The site on this tail fiber protein from Cleopatravirinae posed a mixed chemical problem. A binder had to satisfy polar and charged side chains along a helix, cover the neighbouring hydrophobic residues, and meet the backbone groups of a strand.

Target sequence: MISIDQVPVELSKAKGKLDNAKSDLSAFDLNAPVDKVKVFIDCIDGWVLVEHAVLRALLVDEVNKAQAAFDELDELNTLLNNTLNDALKGK

Starting nanobody (VHH): EVQLVESGGGLVQAGESLRLSCAASGSIFSNATMGWYRQPPGKQREGVAAIISGRIITYAESVKGRFAISKANAKNTVYLQMNSLRPEDTAVYYCKVDQGSDTYWGQGTQVTVSS

In silico complex, binder last:
Amino acid sequence: MISIDQVPVELSKAKGKLDNAKSDLSAFDLNAPVDKVKVFIDCIDGWVLVEHAVLRALLVDEVNKAQAAFDELDELNTLLNNTLNDALKGK
Amino acid sequence: EVQLVESGGGLVQAGESLRLSCAASGSIFSNATMGWYRQPPGKQREGVAAIISGRIITYAESVKGRFAISKANAKNTVYLQMNSLRPEDTAVYYCKVDQGSDTYWGQGTQVTVSS
């Protein structure tokens, strides 16, 4: 649950997470596409090879989720600012 | 707050190796993205290698097979082993950490490779 006075803070956090998700995808794209990429898996305490396309799709999905979360908070923040401005100017 | 300190740079001959270290002060998430970037003289900063979300290793094409990134979680340290160095690897090397909504950069360490 998020209170109204925390919306600007959560929006700023969502922007940072979006930027970091985009940065992760950009870092992944440093290399030309290869067949497999080495991934660390916690539950086996080791590295495995995973298809490049699968990993890229996961990173794209993380960007899309972070974008959606940012957009939702941005819309909410805009609505709250408009409502506050109307209240301060009205009557 | 996290501060990053790079070390291990220096002047070497082509074909030699260097090992860069980036020690982090403060709390580092196990799923942080940690990476190395470099800025050659007169050029834009470019990515070299990264461990994305603590799990996925990637390299720039120009360094693949010669450089190896690794981390020591117990020491909050990321390493870059640079083998078969070439004059074109000459740059200031920077460490970067992304975690949560935050991004941190080190101050850089100079690597100079003479022919």

Numbering is sequential along each chain and follows no antibody scheme. Initially, the binder's CDR2 paired with the target's strand at Lys38 and Phe40 and covered Ala27 and Phe28. CDR3 lay along the target's helix from Lys13 to Asp24, where CDR1's Thr33 also bonded. All structures and binding outcomes here were computed, and none was measured.

## Candidate 1

Y59S was predicted to improve binding and became the current lead. In CDR2, Tyr59 had only grazed the target's Leu30 and Asn31, whereas Ser59 hydrogen-bonded to Asn31 through its backbone. Removing the ring may have allowed a closer approach.

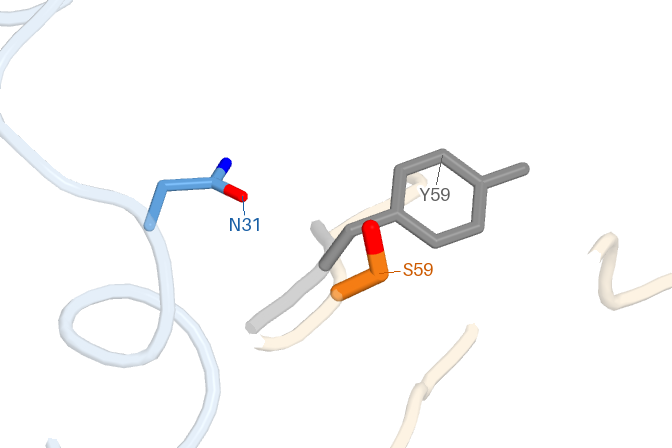
Y59S beside the target's Asn31, with the old side chain gray, the new one orange and target residues blue. Dashes in these pictures mark polar contacts in a single prediction; the description keeps to bonds found in a majority of the models.

## Candidate 2

D98S left predicted binding essentially unchanged and was not kept. CDR3's Asp98 had packed on the target's Asn20 and bonded to Ser23, but lay near the like-charged Asp24. Serine gave up both the bond and the repulsion, which may have cancelled out.

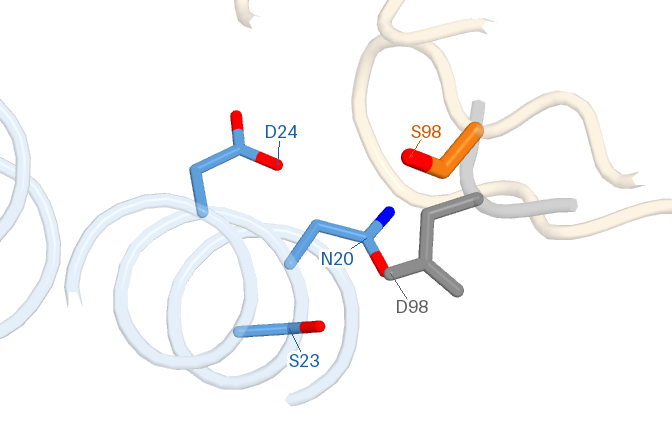
D98S with the target's Asn20, Ser23 and Asp24.

## Candidate 3

R55K/D102V ranked far lower, with no reliable binding mode. The binder's Arg55 had packed on the target's Val39 and Phe40 and paired with the Phe40 backbone, while its Asp102 backbone had bonded to Asn20. Either edit could have been responsible.

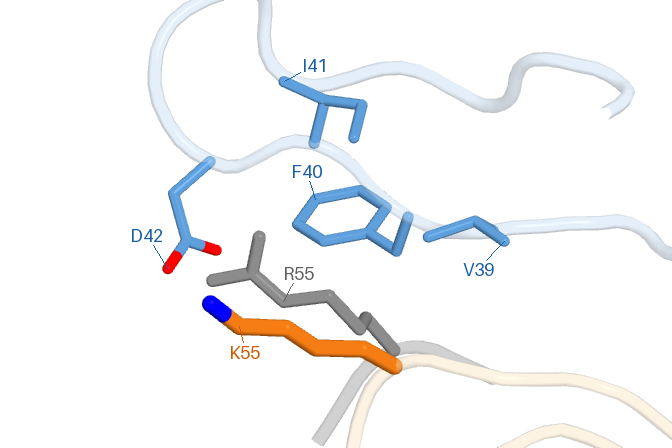
R55K with the target's Val39, Phe40, Ile41 and Asp42.

## Candidate 4

I52T was predicted to impair binding severely, leaving the complex uncertain. CDR2's Ile52 had rested on the target's Asp24, Ala27 and Phe28. A hydroxyl was probably costly to bury in this largely nonpolar spot.

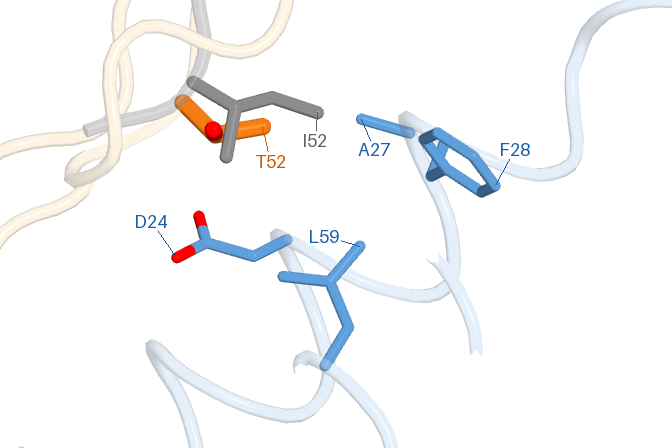
I52T with the target's Asp24, Ala27, Phe28 and Leu59.

## Candidate 5

With D98H, predicted binding was greatly reduced. The binder's His98 packed on the target's Ser23 without aspartate's hydrogen bond. The binder shifted, gaining bonds elsewhere but losing Thr58's contacts with the target's Ala27, which suggested that the ring did not fit the original arrangement.

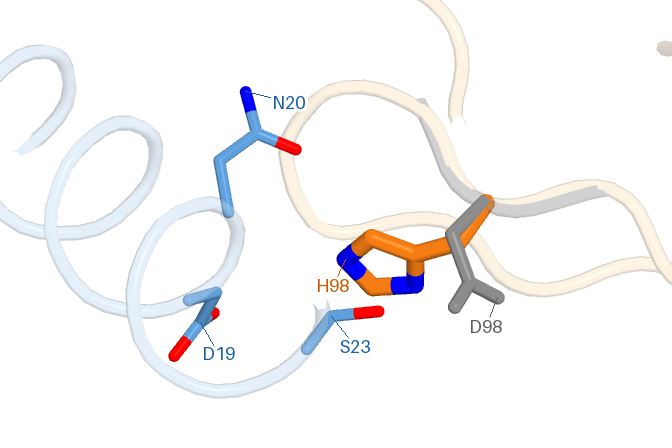
D98H near the target's Asp19, Asn20 and Ser23, with the old binder overlaid on the new pose.

## Candidate 6

T58M/S59W ranked far below the current lead and could not be placed reliably. The binder's Thr58 had bonded to the target's Ala27, Phe28 and Asn31, and its Ser59 to Asn31. Two larger side chains plausibly crowded this close approach.

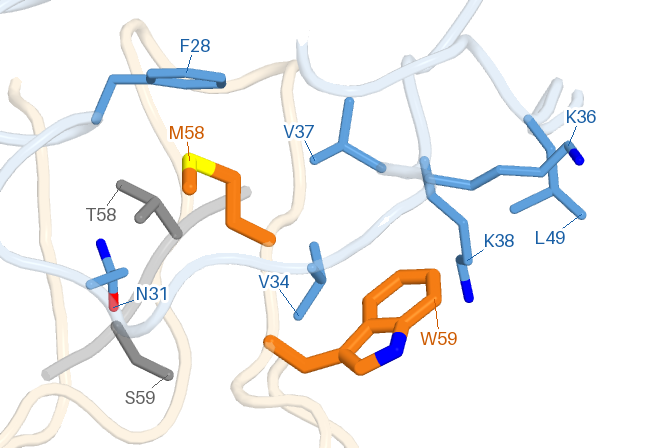
T58M/S59W near the target's Phe28, Asn31 and Lys38.

## Candidate 7

R55K/S101A reduced predicted binding. The binder's Lys55 kept the contacts with the target's Val39 and Phe40, and its Ala101 packed on Lys13 and Gly16 as serine had. The binder's Thr58 lost packing on the target's Ala27 and Phe28, but neither edit clearly explained this.

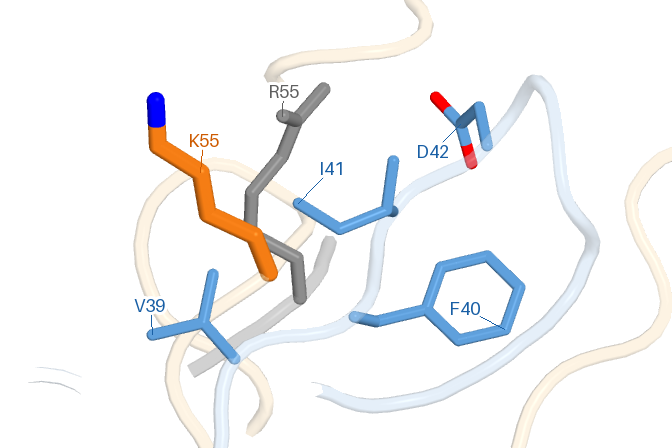
R55K beside the target's Val39, Phe40, Ile41 and Asp42.

## Candidate 8

S101K was predicted to impair binding sharply, and no dependable complex emerged. CDR3's Ser101 had sat against the target's Lys13 and Gly16. Lysine probably brought too much length, along with positive charge near the target's Lys13 and Lys17.

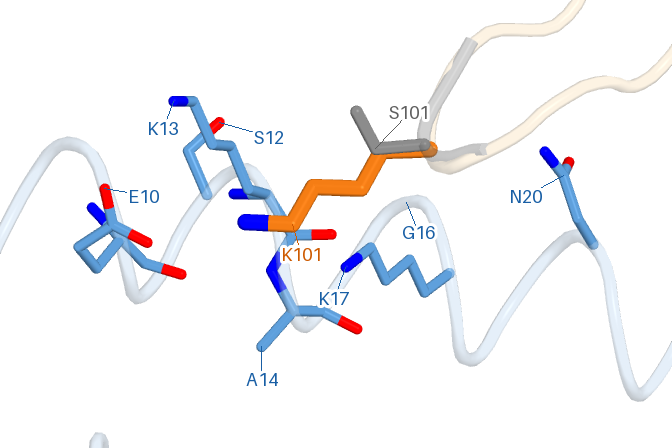
S101K, overlaid on the earlier pose, near the target's Lys13, Gly16 and Lys17.

## Candidate 9

K96T ranked much lower, without a well-defined pose. CDR3's Lys96 had hydrogen-bonded to the target's Ser23, a distance that threonine was probably too short to span.

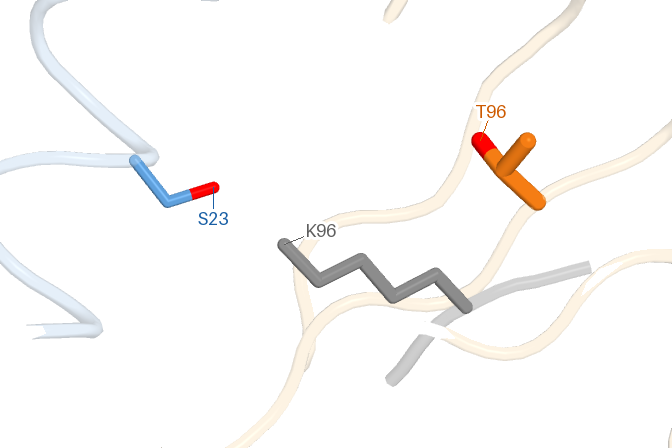
K96T with the target's Ser23.

## Candidate 10

T58A/S101A improved predicted binding, and both edits entered the current lead. The binder's Ala58 only brushed the target's Ala27, Phe28 and Asn31, giving up threonine's hydrogen bonds, while its Ala101 still packed on Lys13 and Gly16. The binder's Ile57 gained a backbone bond to the target's Asn31, so CDR2 may have settled more comfortably, although neither edit was tested alone.

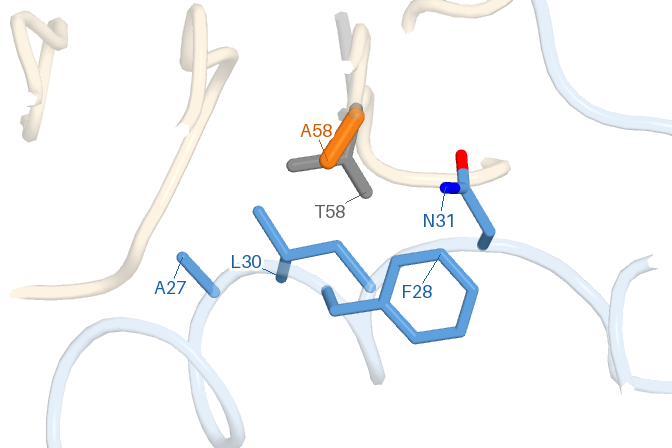
T58A with the target's Ala27, Phe28, Leu30 and Asn31.

## Candidate 11

For T103D, predicted binding fell steeply and the pose became uncertain. CDR3's Thr103 had hydrogen-bonded to the target's Asn20. Aspartate lacks the hydroxyl donor and added negative charge beside the binder's Asp102, either of which may have hurt.

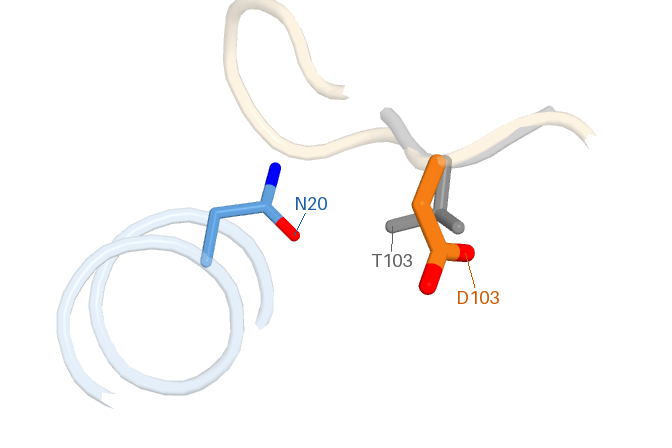
T103D, overlaid on the earlier pose, with the target's Asn20.

## Candidate 12

R55V/D102W ranked far lower and gave no trustworthy complex. In the current lead, the binder's Arg55 added a salt bridge with the target's Asp42 to its strand contacts, which valine could not supply. Tryptophan may also have disturbed the binder's Asp102 backbone bond to the target's Asn20, but the effects were inseparable.

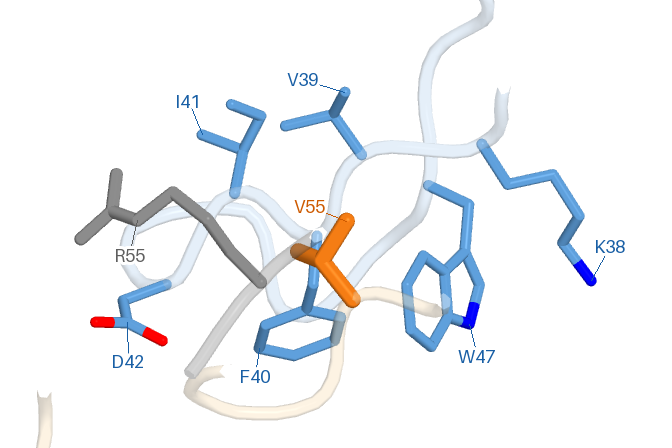
R55V, overlaid on the earlier pose, near the target's Val39, Phe40 and Asp42.

## Candidate 13

I52V ranked higher and was carried into the current lead. The binder's Val52 kept contact with the target's Asp24 and Ala27 and exchanged Phe28 for Leu59, while the binder's Ala58 now packed on Phe28. Trimming one carbon apparently eased the fit. Threonine is nearly valine's shape, so its earlier result pointed to polarity.

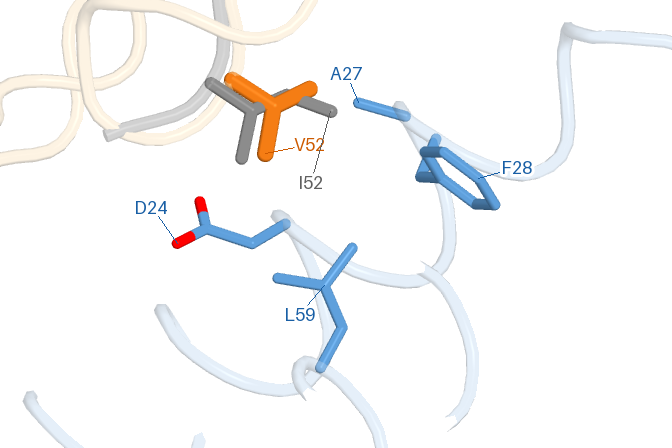
I52V with the target's Asp24, Ala27, Phe28 and Leu59.

## Candidate 14

V52H greatly reduced predicted binding, with no credible placement. The binder's Val52 had fitted among the target's Asp24, Ala27 and Leu59, where histidine was probably both too large and too polar.

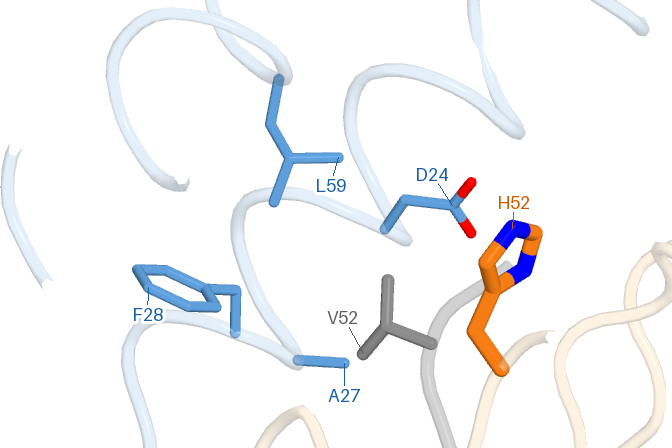
V52H, overlaid on the earlier pose, with the target's Asp24, Ala27, Phe28 and Leu59.

## Candidate 15

S59N/A101F was predicted to impair binding. The binder's Asn59 retained the backbone bond to the target's Asn31, while its Phe101 packed on Lys13 and Lys17 instead of Lys13 and Gly16. The binder's Val52 also lost contact with the target's Leu59. The ring may have pushed CDR3 outward, though its effect was not isolated.

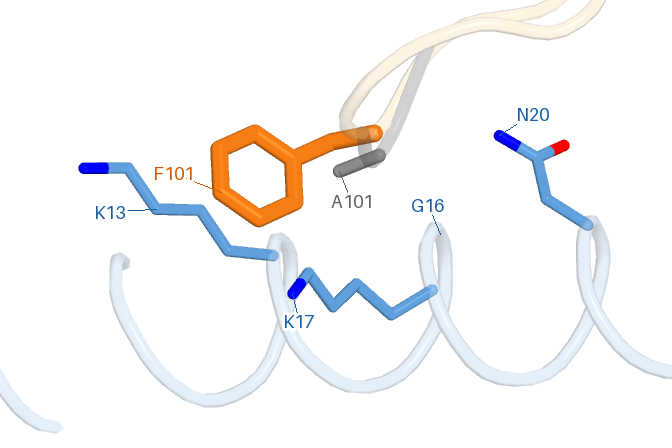
A101F with the target's Lys13, Gly16, Lys17 and Asn20.

## Candidate 16

S53D/A58V ranked much lower, and its binding mode was unresolved. The binder's Ser53 had lightly touched the target's Asp24 and Leu59, and its Ala58 had packed on Phe28. Repulsion from Asp24, crowding at Phe28, or both could account for the loss.

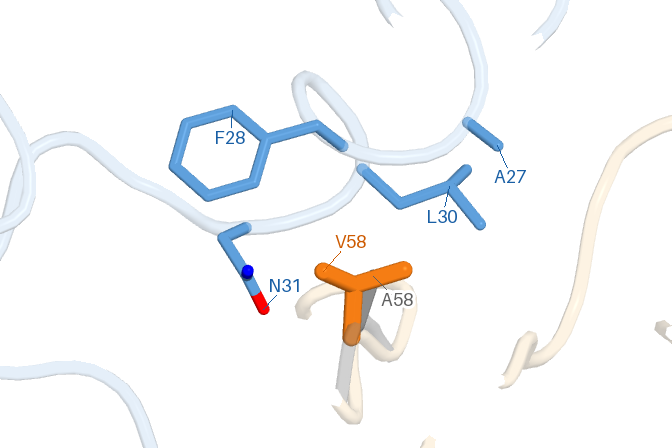
A58V, overlaid on the earlier pose, with the target's Ala27, Phe28, Leu30 and Asn31.

## Candidate 17

Predicted binding was again about unchanged with D98S, so aspartate stayed. The binder's Ser98 packed on the target's Asn20 but lost both the Ser23 bond and the like-charge contact with Asp24, consistent with an even trade.

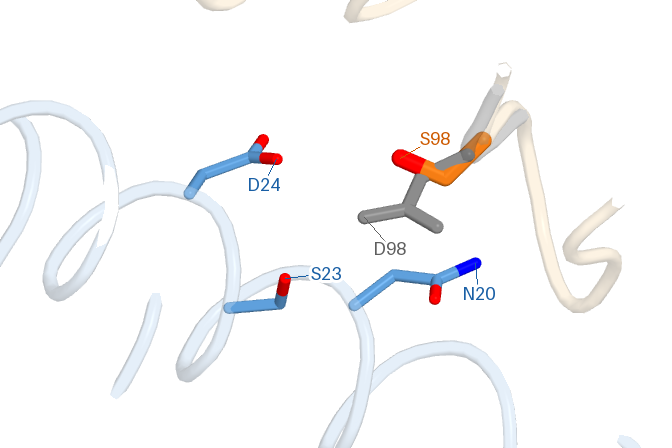
D98S beside the target's Asn20, Ser23 and Asp24.

## Candidate 18

K96S was predicted to impair binding heavily, leaving no reliable pose. Like threonine, serine probably could not replace the binder's Lys96 in reaching the target's Ser23, and it also removed a positive charge.

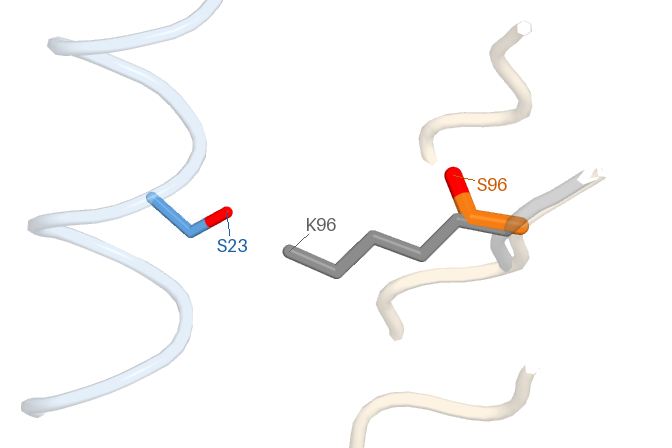
K96S, overlaid on the earlier pose, with the target's Ser23.

## The final design and the target's preferences

Candidate 13, carrying I52V/T58A/Y59S/S101A, was the best overall. It ranked far above the starting nanobody, with a confidently predicted interface.

Final sequence: EVQLVESGGGLVQAGESLRLSCAASGSIFSNATMGWYRQPPGKQREGVAAIVSGRIIASAESVKGRFAISKANAKNTVYLQMNSLRPEDTAVYYCKVDQGADTYWGQGTQVTVSS

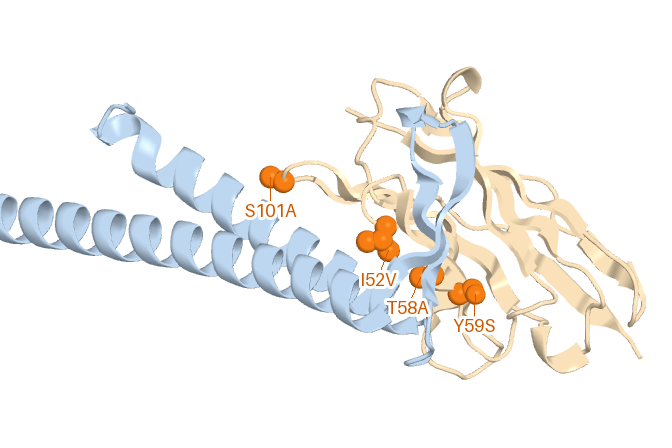
The final complex, with the target pale blue, the binder pale orange and side chains that differ from the start as orange spheres.

In CDR2, the predictions favored a compact, nonpolar Val52 against the target's Ala27 and Leu59, with small residues at binder positions 58 and 59 beside the target's Phe28 and Asn31. The binder's Arg55 and Ile57 paired with the target's strand, while its Ile56 covered the target's Phe28, Val39 and Leu55.

Along the helix, they favored keeping the binder's long Lys96 for the target's Ser23, Thr33 for Asp24, and Thr103 with the backbone of residues 100 and 102 for Asn20. Small side chains suited binder position 101, facing the target's Gly16, and position 98 accepted aspartate or serine.

The predictions disfavored polar groups at binder position 52, shortening Lys96, histidine at 98, lysine at 101 and aspartate at 103. Enlarging binder residues 58, 59 or 101, making 53 acidic, and replacing Arg55 or Asp102 also appeared unfavorable, although the evidence came from paired edits whose individual effects remained uncertain.